# Shaping a nanobody against a CdiI immunity protein

Let's begin with a histidine. It sits on a helix of our target, a CdiI immunity protein domain-containing protein from Catenulispora sp., beside a glutamate and among small alanine and glycine residues.

Here is the target: MNDTLSKFIGLYLRYELADDYIGNDRTAKAFDDANDGALKAGFEHLLATRELTREAYLELTDVEFPTEDALYEYLQAAYSYMYEGSGTWPALPADI

And here is our starting nanobody: QVQLVESGGGLVQAGDSLRLSCAASGLGDGILFMGWFRQAPGREREFVASIARSGITFYGTDSVKGRFAISRDNAKNTMYLQMNSLKPEDTAVYYCAALARVRPGLLRLYWGQGTQVTVSS

A model of the two together, with the target as the first chain:
């Protein structure tokens, strides 16, 4: 997982901030403008490889997903919102 | 219908080079990620290398990064994996994969049929 994506996840997808979607598309754009599209590319890579485990995600964010599929549904929905203007910003799991 | 067609596999000696190709059709300009995975008998499929539409590359291990180089021709929706200094442990079926937008809000990972690479000592 690239450093730009790891930083974004650890800073903005943390339990305390993840539901503040008002800034998330602007934050993603700012990261990509500063890093030649590395956040977008990193997200696409992560969605394709699923290299980030639930346990590693919990360590970065304090958010625990019930399954790997739930985590990657969340991440795909976030990508689609930020980069494709599609859907709604995904909600965190109810039991965190 | 989406198709990913691999080519360039074969039997070679340790130290040789091979160039794999993967041509994608059926998705137009909707392909976001193209990559190679490999699977040796009795092992789990592992990530080898990938390239984003922007040209940003990823490699699975330091050993691969020093020997393999990925590139992409966006106009042809084709990617290439140059594999140099091949070792017997590189023996595997190599699969092309593409992450593509099927429709707004839906991404899907598509797989090719695989091409065998065999490296004899």
């Amino acid at each position: 997982m690239n450093d730009t994506l790891s930083k974004f996840i650890g800073l903005y997808l943390r339990y305390e901030l993840a539901d503040d979607y008002i800034g998330n598309d602007r934050t993603a754009k700012a990261f990509d403008d500063a890093n030649d599209g590395a956040l977008k590319a990193g997200f696409e890579h992560l969605l394709a490889t699923r290299e980030l485990t639930r346990e590693a995600y919990l360590e970065l964010t304090d958010v625990e997903f019930p399954t790997e599929d739930a985590l990657y549904e969340y991440l795909q929905a976030a990508y689609s919102y930020m980069y494709e203007g599609s859907g709604t910003w995904p909600a965190l799991p109810a039991d965190i | 219908q989406v198709q990913l067609v691999e080519s360039g596999g074969g039997l070679v000696q340790a130290g040789d080079s091979l160039r794999l190709s993967c041509a994608a059709s059926g998705l137009g300009d909707g392909i976001l990620f193209m990559g190679w995975f490999r699977q040796a008998p009795g092992r789990e499929r592992e990530f080898v290398a990938s390239i984003a539409r922007s040209g940003i590359t990823f490699y699975g291990t330091d050993s691969v990064k020093g020997r393999f180089a990925i590139s992409r021709d966006n106009a042809k929706n084709t990617m290439y994996l140059q594999m140099n200094s091949l070792k017997p442990e590189d023996t595997a079926v190599y699969y092309c994969a593409a992450l593509a937008r099927v429709r707004p809000g839906l991404l899907r990972l598509y797989w090719g049929q695989g091409t065998q690479v065999t490296v004899s000592s």

Numbering runs sequentially along each chain, with no antibody scheme. Every structure and every effect on binding you will meet comes from computation rather than experiment.

That histidine is the target's His45. At the start, the binder's Phe33, Phe47 and Phe58 surround it, and Ser50 hydrogen-bonds to it. The binder's CDR3 reaches the target's Gln76, Tyr79 and Glu84 on another helix. All substitutions are in the binder, and each variant is built on the current lead.

## 1. p.Ile31Val

In the p.Ile31Val variant, predicted recognition of the target improves over the starting design. Neither isoleucine nor the shorter valine holds a steady target contact from this CDR1 position, so the contacts don't explain the gain. We carry Val31 forward.

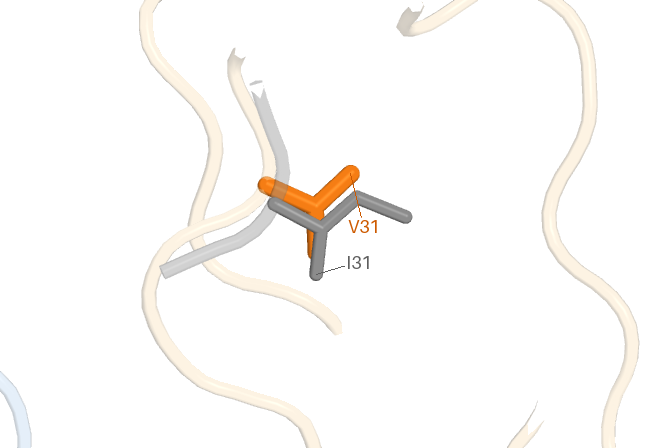
Here is p.Ile31Val, with the old side chain gray and the new one orange; target residues, blue in these close-ups, are too distant to appear. In every panel, a dashed line is a polar contact in that particular model; the text counts only contacts that most of the models share.

## 2. p.Pro104Tyr and p.Leu106Ser

Predicted affinity after p.Pro104Tyr and p.Leu106Ser stands far below that of the current lead. In CDR3, Pro104 only grazes the target's Ser86, and Leu106 its Gln76, yet the variant cannot be placed reliably. Perhaps these residues help shape the loop. We keep neither substitution.

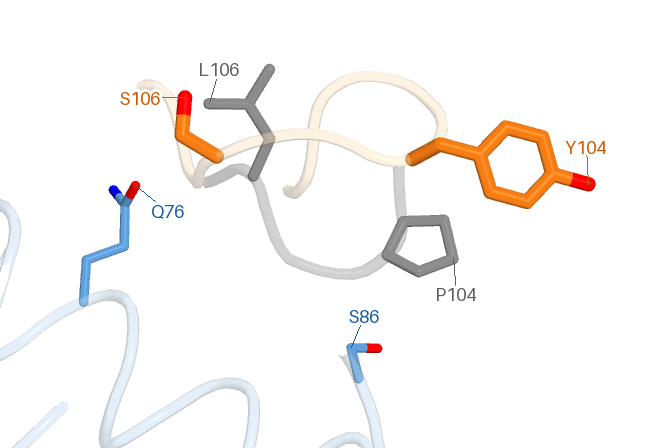
We see p.Pro104Tyr and p.Leu106Ser with the target's Gln76 and Ser86.

## 3. p.Ile56Leu and p.Leu99Arg

If we introduce p.Ile56Leu and p.Leu99Arg, the binder is expected to bind much less strongly. Ile56 in CDR2 lies over the target's Gly37, Ala38 and Ala41, and Leu99 in CDR3 against its Glu44. Arginine might pair with that glutamate, but no dependable binding mode emerges. Either change could spoil a close fit, and both are dropped.

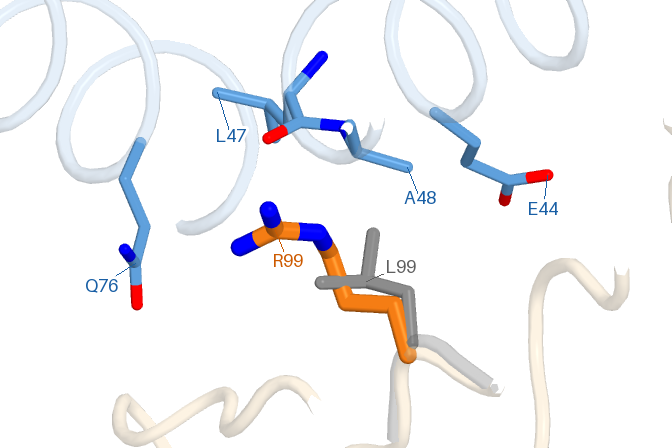
Overlaid on the earlier pose, p.Leu99Arg appears with the target's Glu44, Leu47, Ala48 and Gln76.

## 4. p.Phe33Val and p.Ser50Lys

Once p.Phe33Val and p.Ser50Lys are in the sequence, modelled affinity is far lower. Phe33 in CDR1 covers the target's Glu44, His45 and Ala48, while Ser50 in CDR2 hydrogen-bonds to its His45. The variant docks differently: Val33 meets the target's Asp62, and Lys50 forms a salt bridge there and a hydrogen bond to the Glu59 backbone. These apparently cannot replace the fit around the histidine, so the lead stays.

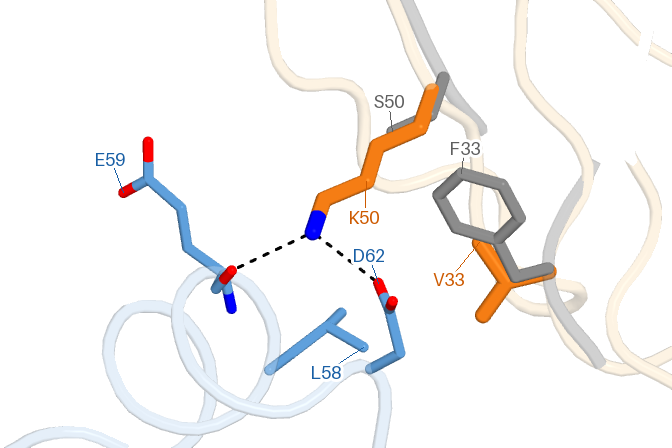
With the old binder laid onto the new pose, p.Phe33Val and p.Ser50Lys appear by the target's Leu58, Glu59 and Asp62.

## 5. p.Leu32Lys and p.Phe58Trp

It seems that p.Leu32Lys with p.Phe58Trp is very unfavorable to predicted binding. Leu32 in CDR1 rests against the target's Glu44 and Tyr79, and Phe58 in CDR2 against its Ala41, Gly42 and His45. The variant's placement is uncertain. Added charge at a hydrophobic contact or an oversized ring could be responsible, and we discard both.

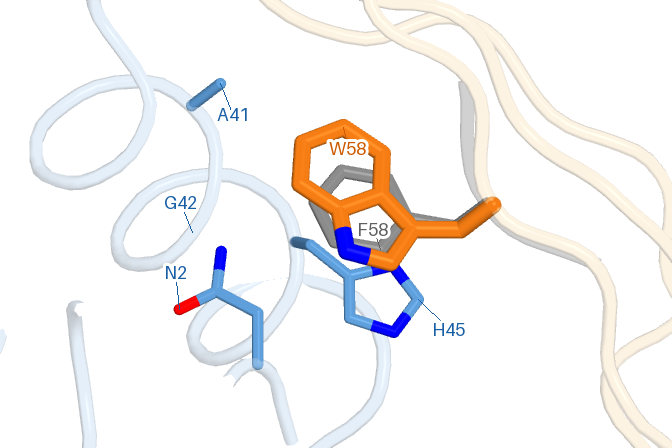
This is p.Phe58Trp with the target's Asn2, Ala41, Gly42 and His45.

## 6. p.Arg101Lys and p.Gly105Asn

The computed outcome for p.Arg101Lys with p.Gly105Asn, against the current lead, is a loss. In CDR3, Lys101 still touches the target's Glu84 but lacks arginine's salt bridge. Asn105 hydrogen-bonds to the target's Ser86, which glycine only skims. The new bond may not repay the lost ion pair, though we can't separate the effects. The lead stands.

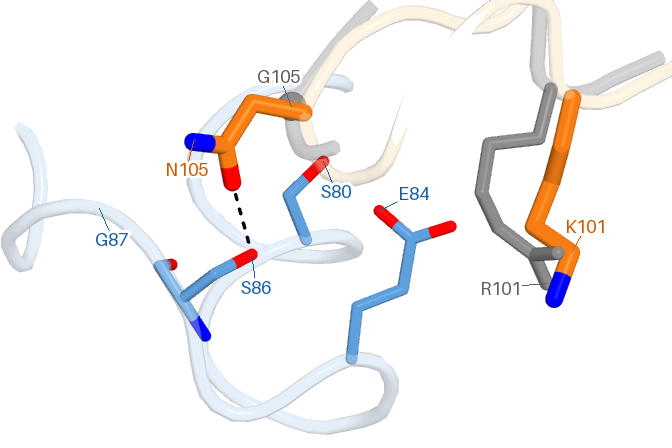
Both p.Arg101Lys and p.Gly105Asn appear with the target's Ser80, Glu84 and Ser86.

## 7. p.Phe58Tyr and p.Gly105Val

With p.Phe58Tyr and p.Gly105Val, predicted recognition is much poorer than in the current lead, and no convincing complex forms. Tyrosine adds a hydroxyl to the ring covering the target's Ala41, Gly42 and His45, while valine restricts a flexible point in CDR3. Either might disturb the fit, and neither stays.

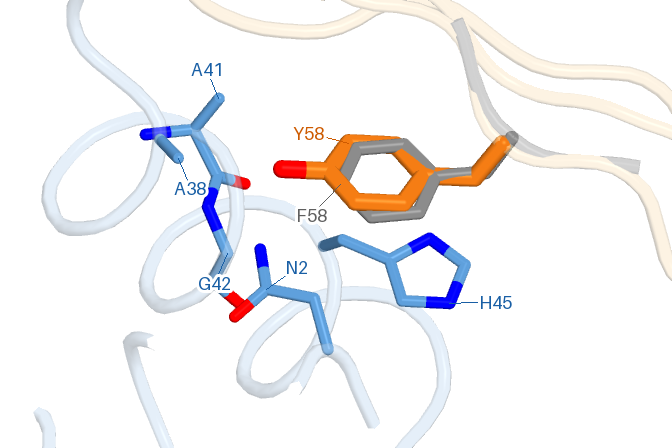
Laid onto the earlier pose, p.Phe58Tyr appears with the target's Ala38, Ala41, Gly42 and His45.

## 8. p.Gly30Ser and p.Pro104Ile

Modelled affinity after p.Gly30Ser and p.Pro104Ile stands above that of the current lead. Position 30 in CDR1 has no lasting target contact either way. Where proline brushes the target's Ser86, Ile104 leans on its Glu84, and the binder's Gly105 gains a backbone hydrogen bond to that glutamate. Replacing proline may let CDR3 settle closer, although serine could contribute indirectly. Both go forward.

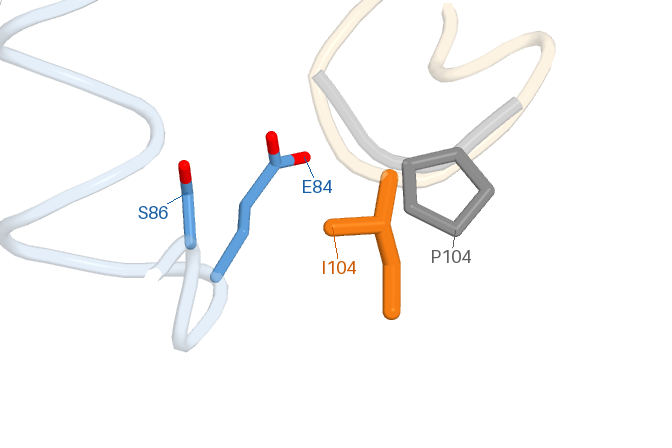
We see p.Pro104Ile with the target's Glu84 and Ser86.

## 9. p.Phe58Ala

If we make p.Phe58Ala, the binder is predicted to bind far more weakly. Phenylalanine spans the target's Asn2, Ala41, Gly42 and His45, and without it the docking becomes uncertain. The small residues probably leave a shallow surface that a flat ring covers and a methyl group cannot. Phe58 stays.

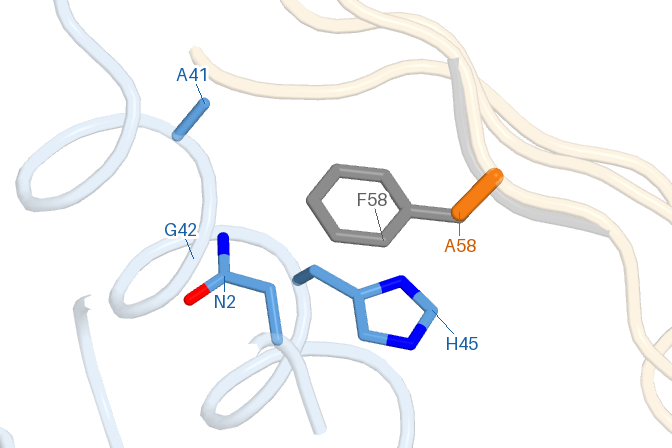
On the earlier pose, p.Phe58Ala appears with the target's Asn2, Ala41, Gly42 and His45.

## 10. p.Leu109Ala

Once p.Leu109Ala is in place, expected affinity is much lower. Leu109 in CDR3 reaches the target's Ala48, and the shortened variant finds no reliable placement. An alanine on the target offers little reach, so the binder presumably has to supply the hydrophobic bulk. We retain leucine.

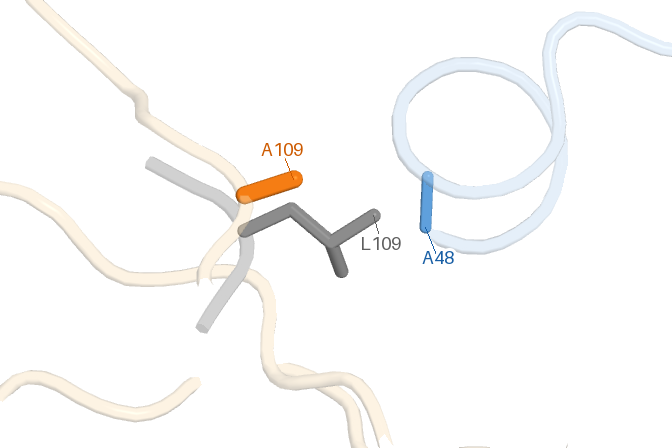
This is p.Leu109Ala with the target's Ala48.

## 11. p.Arg53Ser

It seems that p.Arg53Ser, placed in the current lead, is unfavorable to modelled binding. Arg53 in CDR2 has no persistent target contact, and serine only just reaches the target's Glu44. Meanwhile, the binder's Phe58 loses touch with the target's Gly42, suggesting a small shift in seating. The lead is unchanged.

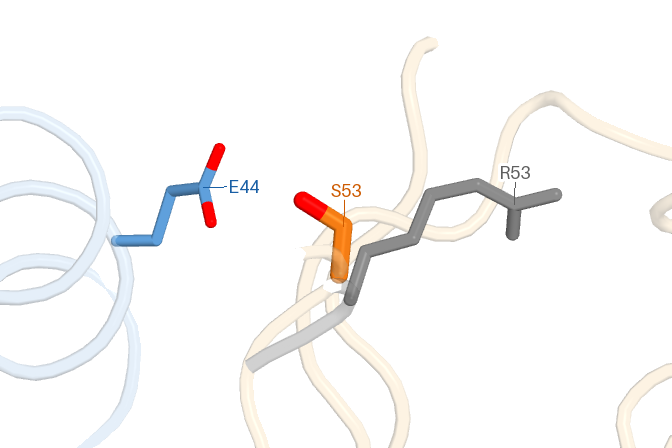
Here is p.Arg53Ser with the target's Glu44.

## 12. p.Arg101Tyr

The predicted outcome for p.Arg101Tyr is a large loss against the current lead. Arginine both lies against the target's Glu84 and forms a salt bridge with it. Neutral tyrosine cannot make that bridge, and the complex becomes ill-defined. Since the lysine variant also loses the bridge, arginine's geometry may matter along with its charge. We keep Arg101.

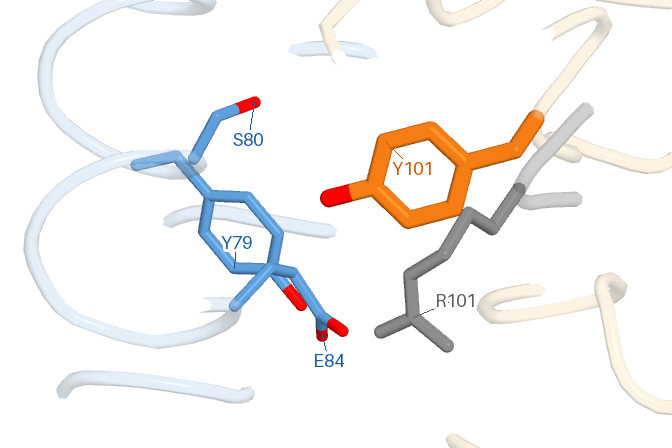
We see p.Arg101Tyr with the target's Tyr79, Ser80 and Glu84.

## 13. p.Phe58Ser and p.Arg101Asn

In the variant with p.Phe58Ser and p.Arg101Asn, computed recognition is far poorer than in the current lead, with no trustworthy docking. Short, neutral side chains replace both the ring beside the target's His45 and the charge facing its Glu84. Either removal could suffice, and we take neither forward.

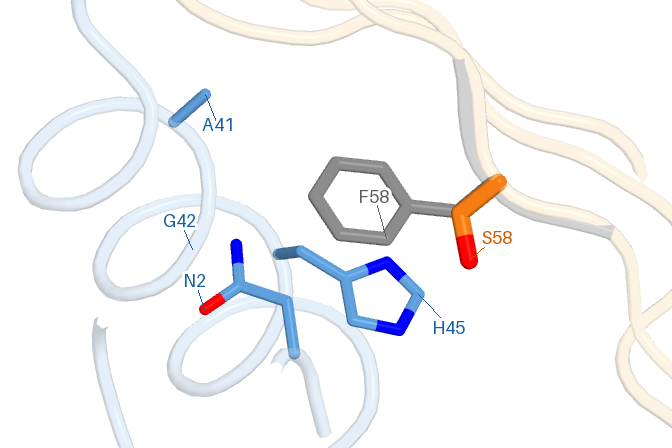
Overlaid on the earlier pose, p.Phe58Ser appears with the target's Asn2, Ala41, Gly42 and His45.

## 14. p.Leu32Arg and p.Ile104His

Predicted affinity after p.Leu32Arg and p.Ile104His stands far below that of the current lead. Arg32 keeps leucine's contact with the target's Glu44 and forms a salt bridge with its Glu84, but gives up Tyr79. His104 leaves that same Glu84 and merely brushes the target's Gly85 and Ser86, while the binder's Gly105 loses its backbone hydrogen bond. The new ion pair apparently cannot compensate, so both are dropped.

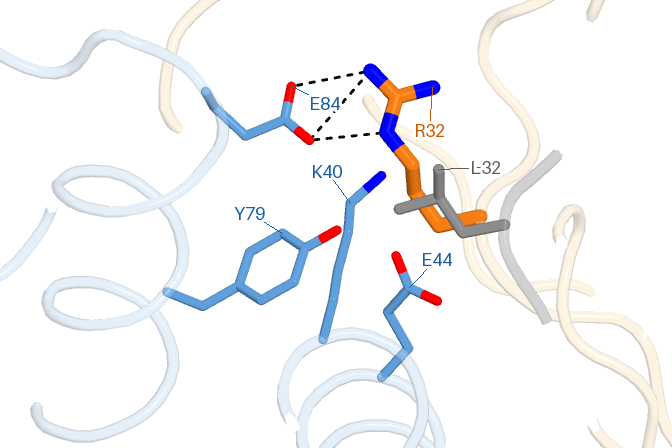
This is p.Leu32Arg with the target's Lys40, Glu44, Tyr79 and Glu84.

## 15. p.Gly105Lys

If we introduce p.Gly105Lys, the binder is expected to bind much less strongly. Gly105 hydrogen-bonds to the target's Glu84 through its backbone, and with lysine no clear binding mode remains. Despite the nearby negative charge, this close approach may need glycine's small size or flexibility. Glycine stays.

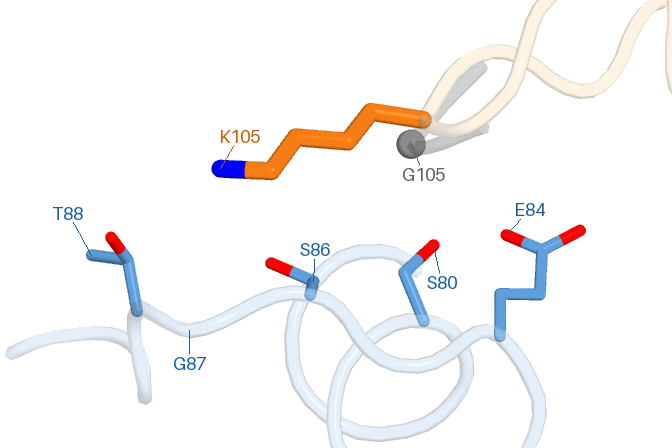
On the earlier pose, p.Gly105Lys appears with the target's Ser80, Glu84 and Ser86.

## 16. p.Phe58Ala and p.Gly105Gln

Once p.Phe58Ala and p.Gly105Gln are in the sequence, modelled affinity is far lower, and the placement is unreliable. Removing the ring by the target's His45 is already this damaging alone, so we learn little about glutamine facing its Glu84. Neither is kept.

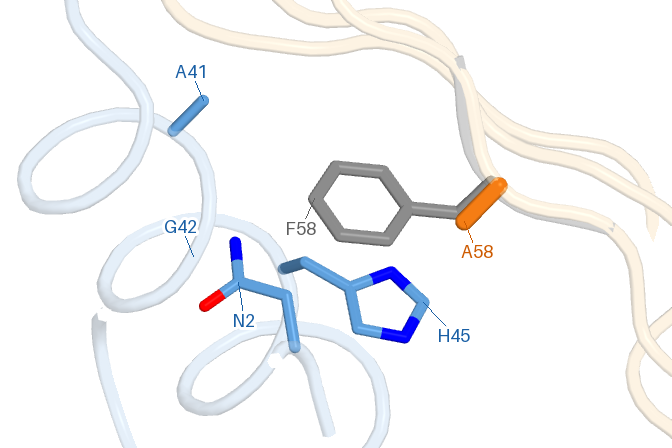
Laid onto the earlier pose, p.Phe58Ala appears with the target's Asn2, Ala41, Gly42 and His45.

## 17. p.Phe33Tyr and p.Arg53Ser

It seems that p.Phe33Tyr with p.Arg53Ser is favorable to predicted binding. Tyr33 preserves the aromatic cover over the target's Glu44, His45 and Ala48 and adds a hydrogen bond to His45. Ser53 now hydrogen-bonds to the target's Glu44 through both backbone and side chain, and the binder's Leu99 reaches the target's Leu47.

In exchange, the binder's Ser50 releases His45, its Leu32 leaves Glu44, and its Phe58 leaves Gly42. Recall that serine alone is a predicted loss. Tyrosine may reseat the binder so that serine becomes useful, but we have no variant with tyrosine alone. Both join the lead.

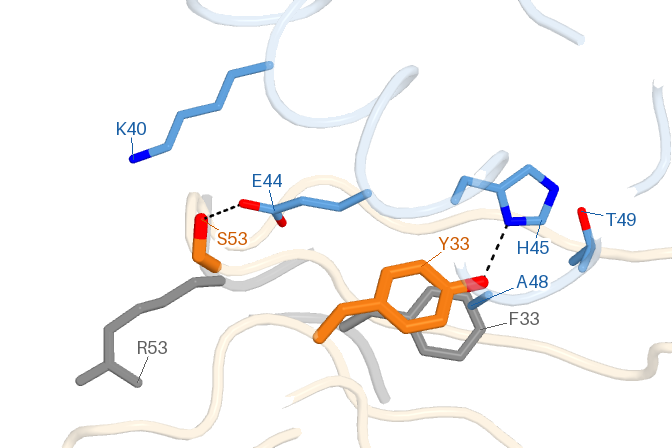
We see p.Phe33Tyr and p.Arg53Ser with the target's Glu44, His45 and Ala48.

## 18. p.Tyr33Lys and p.Leu106Ser

The computed outcome for p.Tyr33Lys with p.Leu106Ser, against the current lead, is a large loss, with no well-defined complex. Lysine removes the ring and hydroxyl that engage the target's His45. Leu106 now bonds to the target's Gln76 through its backbone, which serine could also do, provided the loop holds its shape. The lost ring is a plausible cause, but both variants with Ser106 fare badly too. The lead stands.

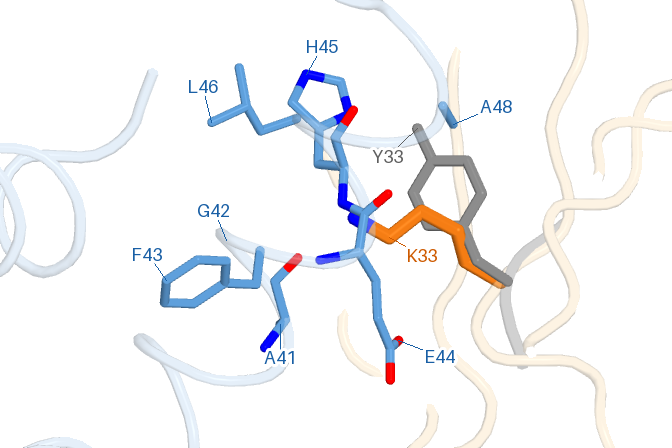
Overlaid on the earlier pose, p.Tyr33Lys appears with the target's Ala41, Glu44, His45 and Ala48.

## 19. p.Gly105Leu

In the p.Gly105Leu variant, predicted recognition is much poorer than in the current lead. Gly105 now makes a backbone hydrogen bond to the target's Gln76. Leucine touches the target's Gly87 instead, and the binder's Leu99 loses the target's Leu47. A side chain here probably displaces CDR3, so we keep glycine.

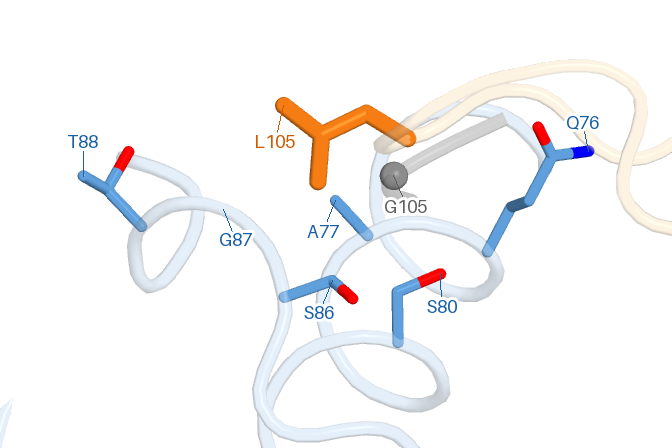
This is p.Gly105Leu with the target's Gln76, Ser80, Ser86 and Gly87.

## What this target wants

Our best design is variant 17, carrying p.Gly30Ser, p.Ile31Val, p.Phe33Tyr, p.Arg53Ser and p.Pro104Ile. Its predicted binding is far better than at the start, and its modelled interface is confident.

Here is its sequence: QVQLVESGGGLVQAGDSLRLSCAASGLGDSVLYMGWFRQAPGREREFVASIASSGITFYGTDSVKGRFAISRDNAKNTMYLQMNSLKPEDTAVYYCAALARVRIGLLRLYWGQGTQVTVSS

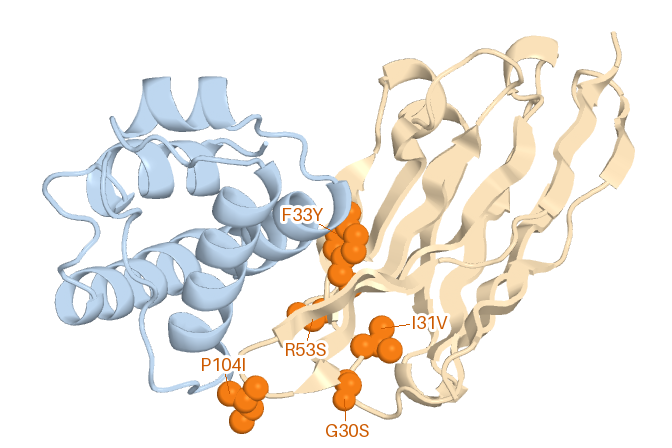
The final complex shows the target in pale blue, the binder in pale orange and the changed side chains as orange spheres.

The predictions favor aromatic cover around the target's His45: tyrosine at binder position 33, which also hydrogen-bonds to it, and phenylalanine at 58. Framework Phe47 and Phe37, never varied, extend that cover to the target's Thr49. Alongside Tyr33, serine at 53 suits the target's Glu44. Leucines at 32, 99 and 109 meet the target's Tyr79, Leu47 and Ala48, respectively.

In CDR3, the models favor arginine at 101 for the target's Glu84, isoleucine at 104, now against its Ser86, and glycine at 105, where the backbone of binder residues 105 to 107 hydrogen-bonds to the target's Gln76.

They argue against shrinking Phe58 or Leu109, replacing Arg101, or adding a side chain at 105. And although the site offers glutamates, every variant that swaps a hydrophobic or aromatic contact for a positive charge is predicted to bind far more weakly, albeit always alongside another substitution.